# Editing a minibinder against a RimJ/RimL N-acetyltransferase

The target was a protein N-acetyltransferase of the RimJ/RimL family, from Bacilli.

Target sequence: MEIKTDRCTVRRFEKEDLDDFIQYRNDENWMQFQGFKGLTKQMYAKELLSEPSFLKGVQLAIINNTTNRLIGDIYLKRENYTFWIGYTISPFHAKQGYAYEVLVAIIAWLKQKGCIRINAGVSPENLASINLLKKLKFTFLSSDDGEHIYILDL

Starting binder sequence: SRRERLIERFLRALREAFKLSPEQVDQIREALRSGDLNAVIRLLAQAAENAPVPDEFVQMQRQMSPRRILMKMAKAAGLTPEEAREALRR

This is the structural model for those sequences.
Amino acid sequence: MEIKTDRCTVRRFEKEDLDDFIQYRNDENWMQFQGFKGLTKQMYAKELLSEPSFLKGVQLAIINNTTNRLIGDIYLKRENYTFWIGYTISPFHAKQGYAYEVLVAIIAWLKQKGCIRINAGVSPENLASINLLKKLKFTFLSSDDGEHIYILDL
Amino acid sequence: SRRERLIERFLRALREAFKLSPEQVDQIREALRSGDLNAVIRLLAQAAENAPVPDEFVQMQRQMSPRRILMKMAKAAGLTPEEAREALRR
């Protein structure tokens, strides 16, 4: 599967994406509010290159159309007619509107597939992510074990 | 102290689930005492280099912040929500 935007293509991870992925996912300061970090290349490969399953959760690669290089990733997990979504943009590509651009396309794609609600968990200290979710019209739902849960009804 | 006892209860469960060495337990204890939850996650992830870690830990990492992960693991270890919050506070 592929989802295209003006500047990006969202697709399955490939072996050639791993080194770029590890560079930002093992950046402790950049990843301070998120999980899926501090793992070995072998562990990342097992999770990223295995047969995709929305029910188990899948990471998708965000590829810059001009450079054909990885600039971030999207996490999707399906629960009935709802999805959990996560995202990370590499610090080298931050603050250029990539997250908003990709998430708008992902939201449209999920709606077309019959998704009725998207959930996002975010640390309350991650103001950048919260501001982006609000820009995407997510609203606060609840707290769960120190995370704030935002939702978007479709 | 009460917090120290809760940390030790949580550590006992982590040692069993991750097959931690005494040195790894000591490192994680110090991280919990200081409230450095990112260090706890890092140290648990590093345990996977020597033995398989629980699949649930890897899957939670894909969805959750460090605090949420450790809260769920502490509750699975038998701590109440209040006890887990106390063990994991700064």
């Amino acid at each position: 599967m592929e989802i295209k935007t003006d500047r990006c293509t969202v697709r399955r991870f490939e072996k050639e994406d791993l080194d770029d992925f590890i560079q930002y996912r093992n950046d402790e300061n950049w990843m301070q509010f998120q999980g899926f970090k501090g793992l070995t290349k072998q562990m990342y490969a097992k999770e990223l290159l295995s047969e995709p399953s929305f029910l188990k959760g899948v990471q998708l690669a965000i590829i810059n159309n001009t450079t054909n290089r990885l600039i971030g990733d999207i996490y999707l997990k399906r629960e009935n007619y709802t999805f959990w979504i996560g995202y990370t943009i590499s610090p080298f590509h931050a603050k250029q509107g990539y997250a908003y651009e990709v998430l708008v396309a992902i939201i449209a794609w999920l709606k077309q597939k019959g998704c009725i609600r998207i959930n996002a968990g975010v640390s309350p200290e991650n103001l950048a992510s919260i501001n982006l979710l609000k820009k995407l019209k997510f609203t606060f739902l609840s707290s769960d074990d120190g995370e704030h849960i935002y939702i978007l009804d479709l | 102290s009460r917090r120290e006892r809760l940390i030790e209860r949580f550590l006992r469960a982590l040692r069993e689930a991750f097959k931690l060495s005494p040195e790894q337990v000591d490192q994680i204890r110090e991280a919990l005492r200081s409230g450095d939850l990112n260090a706890v996650i890092r140290l648990l992830a590093q345990a996977a280099e020597n033995a398989p870690v629980p699949d649930e830990f890897v899957q939670m990492q894909r969805q959750m912040s460090p605090r949420r992960i450790l809260m769920k693991m502490a509750k699975a270890a038998g701590l109440t929500p209040e006890e887990a919050r106390e063990a994991l506070r700064r």

All structures and effects on binding described here were computational predictions, not measurements.

## Val58Ile and Ser65Thr

Against the starting design, Val58Ile with Ser65Thr was predicted to give a better binder. In binder helix 4, Ile58 kept valine's contact with target Glu47 and also reached Leu39. In the following loop, Thr65 preserved serine's hydrogen bonds to target Glu147 while adding packing against Val122 and Ser123. Either extra carbon may have improved the fit, although binder Lys72 lost its salt bridge to target Asp144. This mutant became the working design.

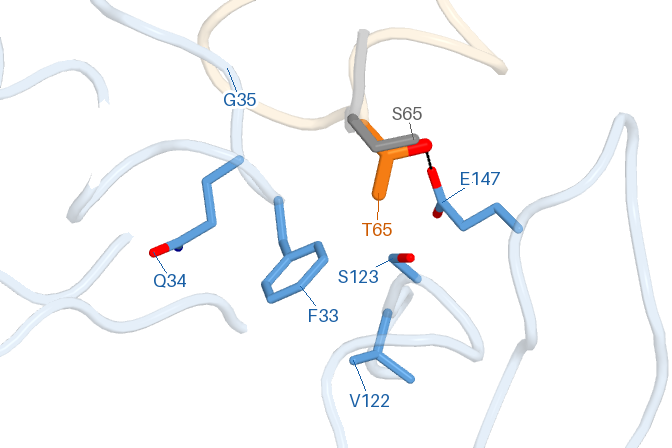
Ser65Thr, with the old side chain gray, the new one orange, and target residues including Val122, Ser123 and Glu147 blue. In every panel, a dashed line is a polar contact in that particular model; some don't hold up in repeat predictions, and the text doesn't count them.

## Asp55Lys and Pro66Gln

With Asp55Lys and Pro66Gln, predicted affinity fell sharply. Asp55 in helix 4 had sat near the like charge of target Glu47, but lysine found no steady partner. In helix 5, Gln66 exchanged proline's packing against target Gln34 for hydrogen bonds to Lys37 and the Gln32 backbone. Proline's rigidity may have been worth more than those bonds. Neither edit was kept.

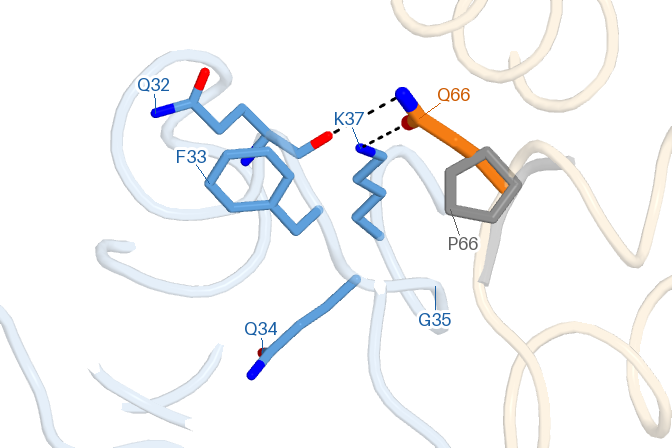
Pro66Gln beside target Gln32, Gln34 and Lys37.

## Arg42Asn, Arg62Thr and Arg67Gln

According to the prediction, Arg42Asn, Arg62Thr and Arg67Gln made the binder worse at holding the target. Asn42 in helix 3 gave up the salt bridge to target Glu28. Thr62 in helix 4 still lay against target Phe36 and Tyr75, but lacked arginine's salt bridge to Glu47 and hydrogen bond to target Gln59. Gln67 kept its contact with target Gly146, making the other edits likelier causes. The mutant was dropped.

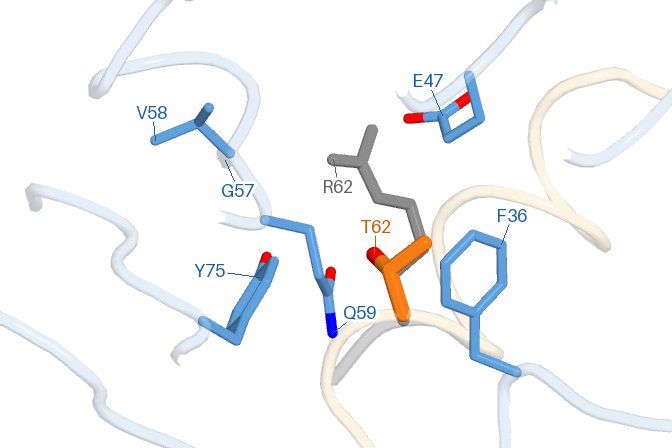
Arg62Thr among target Phe36, Glu47, Gln59 and Tyr75.

## Glu16Arg and Arg62Gln

For Glu16Arg with Arg62Gln, computed binding went far down. Position 16, in helix 1, had no steady target contact before or after. Gln62 retained the aromatic packing but lost the polar links to target Glu47 and Gln59, and the binder's own Gln59 let go of Glu47. A neutral amide apparently could not replace the longer, charged arginine. The working design stood.

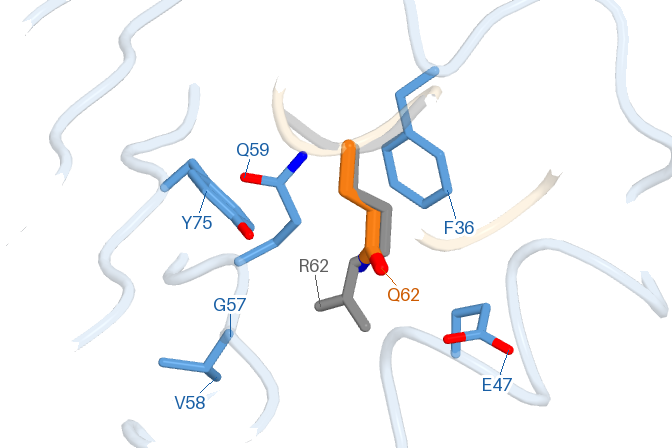
Arg62Gln with target Phe36, Glu47, Gln59 and Tyr75.

## Arg62Met and Met71Gln

Carrying Arg62Met and Met71Gln, the binder was expected to attach much less firmly. Gln71 in helix 5 rested on target Asp145 as methionine had. Met62 mimicked arginine's aliphatic stem against target Phe36 and Tyr75, but offered no polar tip for target Glu47 and Gln59, probably the main cost. Both edits were discarded.

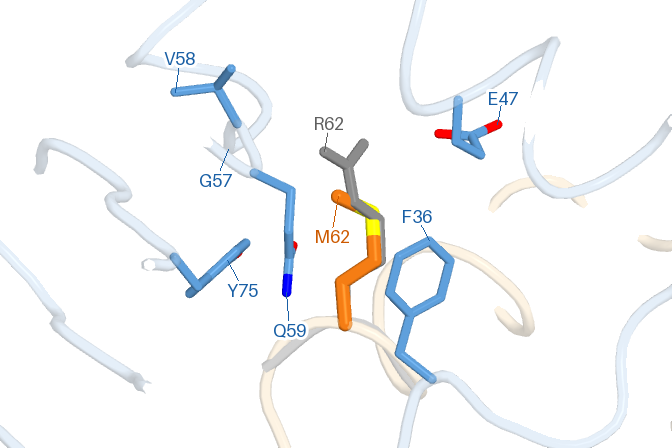
Arg62Met near target Phe36, Glu47, Gln59 and Tyr75.

## Glu4Asp and Ala48Pro

Compared with the working design, Glu4Asp plus Ala48Pro gave a better predicted binder. Position 4 in helix 1 stayed out of the interface. Loop residue 48 lost its contact with target Met43, which binder Val53 took up, while Glu49 and Ile58 came off target Thr40 and Leu39, respectively. Proline may have stiffened the loop usefully, but the contacts did not clearly explain the gain. Both edits were carried forward.

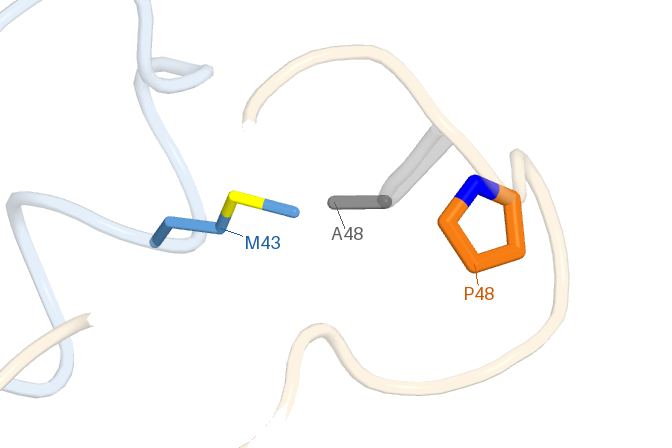
Ala48Pro and target Met43.

## Gln63Ile and Met71Val

With Gln63Ile and Met71Val, modelled affinity fell. Ile63, at the end of helix 4, still met target Tyr75 and Trp84, and Val71 still met Asp145, so the contacts offered no explanation. Both replacements were beta-branched, a shape that helices tend to accommodate poorly. Neither was retained.

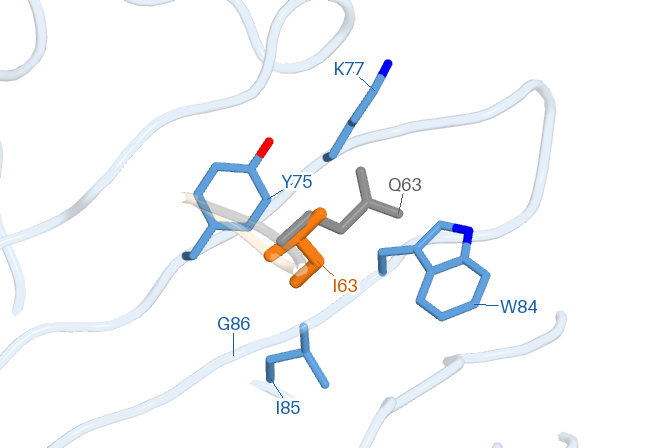
Gln63Ile beside target Tyr75, Lys77 and Trp84.

## Ile41Met and Arg62Leu

Ile41Met and Arg62Leu left the binder with a far weaker predicted hold. Ile41 in helix 3 had only grazed target Lys37, and methionine made no lasting contact. Leu62 fitted against target Phe36, Glu47 and Tyr75, but could neither pair with the acid nor hydrogen-bond to target Gln59. Binder Gln61 and Met64 also lost hydrogen bonds to the target backbone at Lys37 and Gly35, suggesting that the disturbance spread. The mutant was set aside.

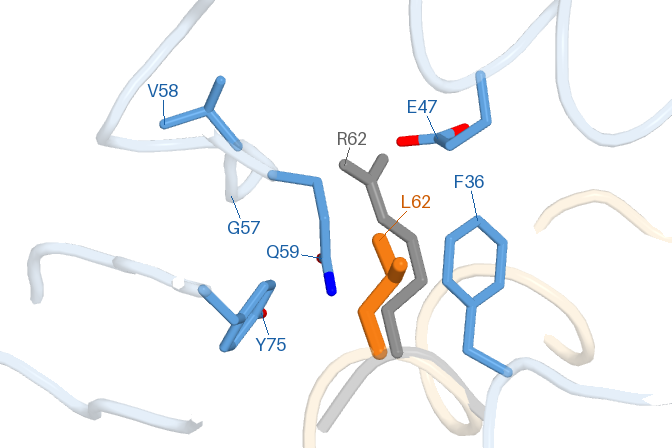
Arg62Leu among target Phe36, Glu47, Gln59 and Tyr75.

## Ile41Lys, Asp55Ser and Lys75Ala

After Ile41Lys, Asp55Ser and Lys75Ala, predicted binding dropped steeply. The binder could not be placed reliably, so only the old contacts offered clues. Lys41 may have brought a positive charge too near target Lys37, and Ala75 in helix 5 could not maintain the salt bridge to Asp145. Removing the acid at 55, near target Glu47, evidently did not compensate. None was kept.

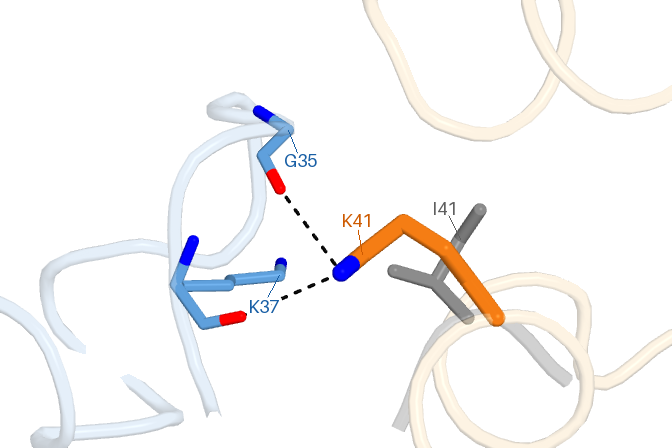
Ile41Lys with target Gly35 and Lys37.

## Arg42Lys, Ala45Lys and Ile58Tyr

The mutant bearing Arg42Lys, Ala45Lys and Ile58Tyr was predicted to attach far less firmly. Lys42 preserved the salt bridge to target Glu28. In helix 3, Ala45 had rested on target Gly38; lysine instead reached Leu39 and hydrogen-bonded to the backbone of Gly35 and Lys37. Tyr58 lay against target Met43 rather than Glu47, while binder Val53 lost Met43 and binder Gln59 lost Glu47. The added bulk may have unseated helix 4 despite the new bonds. The working design was unchanged.

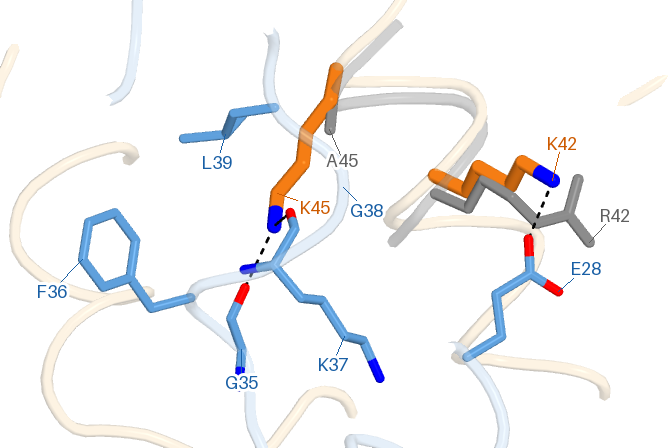
Ala45Lys and Arg42Lys near target Glu28, Gly35, Lys37, Gly38 and Leu39.

## Ile58Val, Arg62Gly and Arg68Ile

Relative to the working design, Ile58Val, Arg62Gly and Arg68Ile were predicted to make a much poorer binder. No dependable bound arrangement emerged. Val58 merely restored the starting residue, but glycine removed the whole side chain at 62, and Ile68 in helix 5 had no charge for target Asp144 and Glu147. Losing both arginines plausibly unmoored the binder, and the edits were dropped.

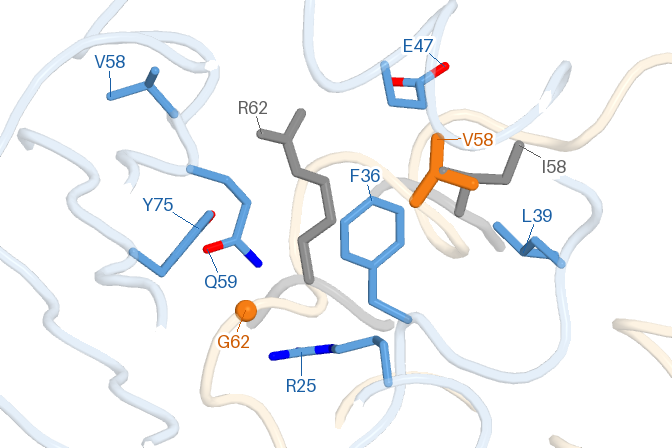
Arg62Gly and Ile58Val with target Phe36, Leu39, Glu47 and Tyr75.

## Glu49Asp, Arg62Gln and Thr65Ser

With Glu49Asp, Arg62Gln and Thr65Ser, computed affinity declined. Loop position 49 had no stable partner either way. Gln62 again lacked the links to target Glu47 and Gln59, while Ser65 kept its hydrogen bonds to Glu147 but lost threonine's packing. Binder Lys72 gained salt bridges to target Asp144 and Asp145, perhaps explaining why the decline was milder than in the earlier Arg62Gln mutant. These edits were not adopted.

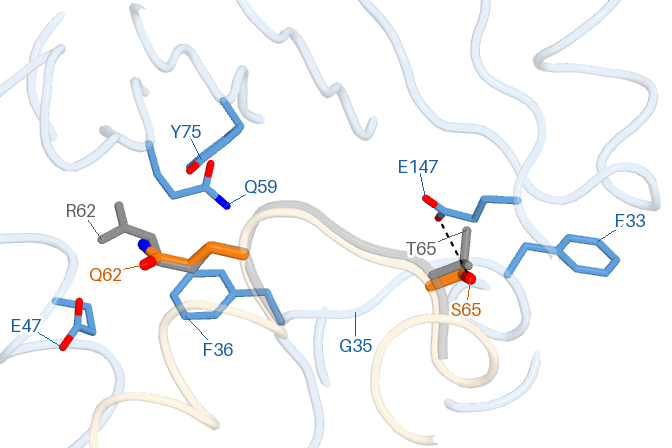
Arg62Gln and Thr65Ser with target Phe36, Glu47, Gln59, Tyr75 and Glu147.

## Asn38Met and Ile58Leu

In the prediction, Asn38Met and Ile58Leu made the binder much worse at holding the target, and its placement became uncertain. Asn38 in helix 3 had hydrogen-bonded to target Lys37 and the Gln32 backbone, a job that methionine's side chain could not do. That seemed the likelier cause, although leucine's different branching could also have spoiled the fit against target Glu47. Both were discarded.

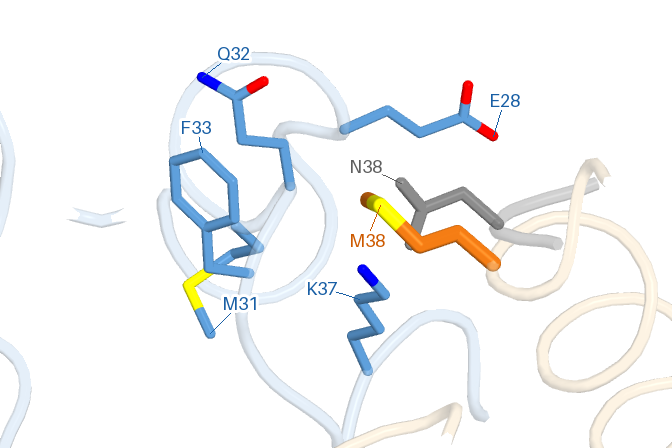
Asn38Met beside target Met31, Gln32 and Lys37.

## Gln61Phe, Arg62Glu and Met64Glu

For Gln61Phe, Arg62Glu and Met64Glu, modelled binding went down heavily, with no trustworthy complex to inspect. Gln61 in helix 4 and Met64 in the next loop had hydrogen-bonded along the target backbone from Gly35 to Lys37. Phenylalanine removed the amide at 61, and Glu62 would probably have repelled target Glu47. The bond from 64 used its backbone, so that edit was harder to judge. The working design stood.

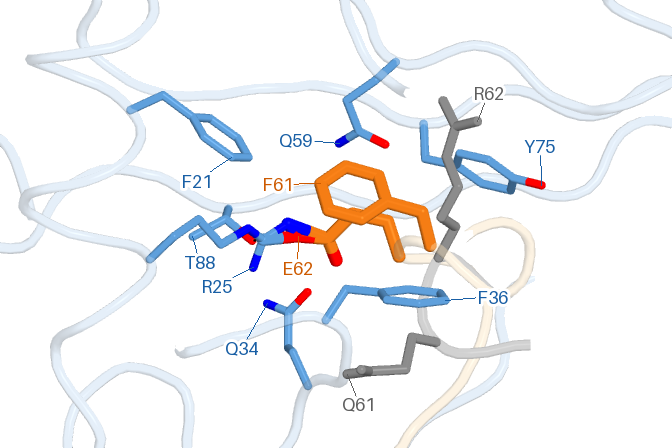
Gln61Phe and Arg62Glu among target Gln34, Phe36, Gln59 and Tyr75.

## Pro54Lys, Gln59Gly and Lys72Arg

Carrying Pro54Lys, Gln59Gly and Lys72Arg, the binder was expected to attach more firmly. The edited residues' contacts hardly explained this: in helix 4, Lys54 just brushed target Met43 and Gly59 lost the hydrogen bond to Glu47, while Arg72 in helix 5 only skimmed Asp145, as lysine had.

Elsewhere, binder Asn38 and Ala45 gained packing against target Lys37 and Leu39, respectively, so helix 3 may have settled more favorably. Binder Asp55 also left the like charge of target Glu47, although Val53 came off Met43, and Arg42 lost its Glu28 salt bridge and approached the positive Lys37. All three edits entered the working design.

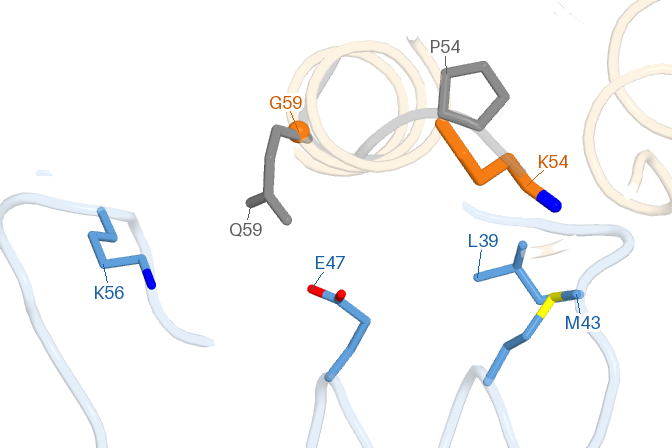
Gln59Gly and Pro54Lys near target Leu39, Met43 and Glu47.

## Arg62Lys and Ile69Leu

Against that working design, Arg62Lys with Ile69Leu was predicted to be a far poorer binder. Position 69 in helix 5 lost only a glancing contact with target Gly35. Lys62 kept both the aromatic packing and the Glu47 salt bridge, but not the hydrogen bonds to target Gln59 and the Gly57 backbone. Charge alone thus seemed insufficient without arginine's broad, hydrogen-bonding guanidinium group. Neither edit was kept.

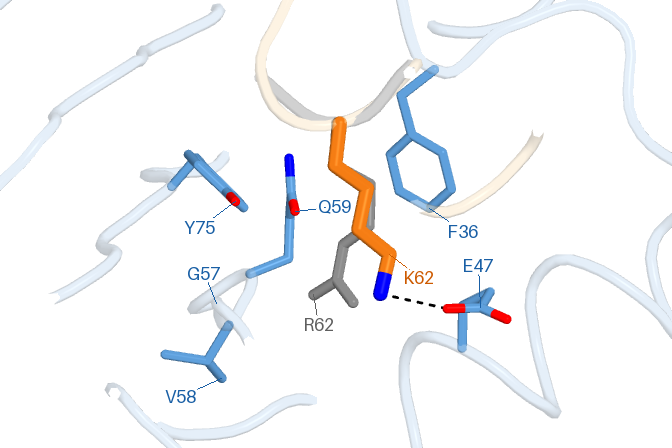
Arg62Lys with target Phe36, Glu47, Gly57, Gln59 and Tyr75.

## The design with Glu4Asp, Ala48Pro, Pro54Lys, Val58Ile, Gln59Gly, Ser65Thr and Lys72Arg

The best design combined these seven edits and was predicted to bind far better than the start, with a confidently modelled interface.

Final sequence: SRRDRLIERFLRALREAFKLSPEQVDQIREALRSGDLNAVIRLLAQAPENAPVKDEFIGMQRQMTPRRILMRMAKAAGLTPEEAREALRR

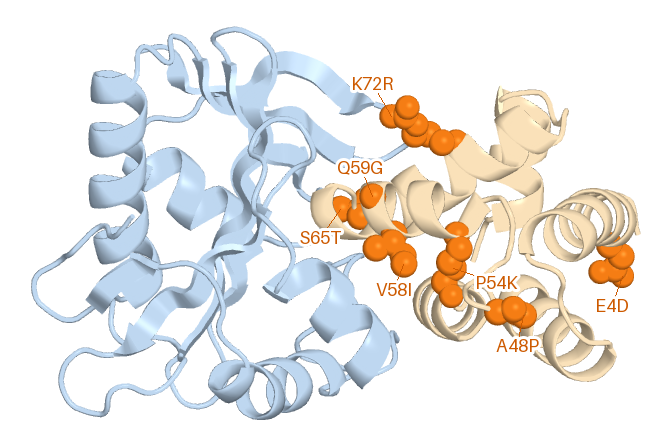
The final complex, with the target pale blue, the binder pale orange and side chains differing from the start as orange spheres.

Above all, the predictions favored arginine at binder position 62, with its stem against target Phe36 and Tyr75 and its tip engaging target Glu47, Gln59 and Gly57. It was never edited alone, but every mutant replacing it fared worse, even with lysine.

Around it, they favored amides at binder positions 38 and 61 for the target loop spanning Gln32 to Lys37, supported by the binder's Met64 backbone and Pro66. Basic residues at 68 and 75 suited the target's acidic Asp144, Asp145 and Glu147, and the binder's Ile58 and Thr65 jointly added compact packing. With the caution that edits always came in groups, the predictions argued against bulky residues at 45 and 58, lysine at 41, beta-branching at 63 and 71, and hydrophobic replacements for the polar anchors.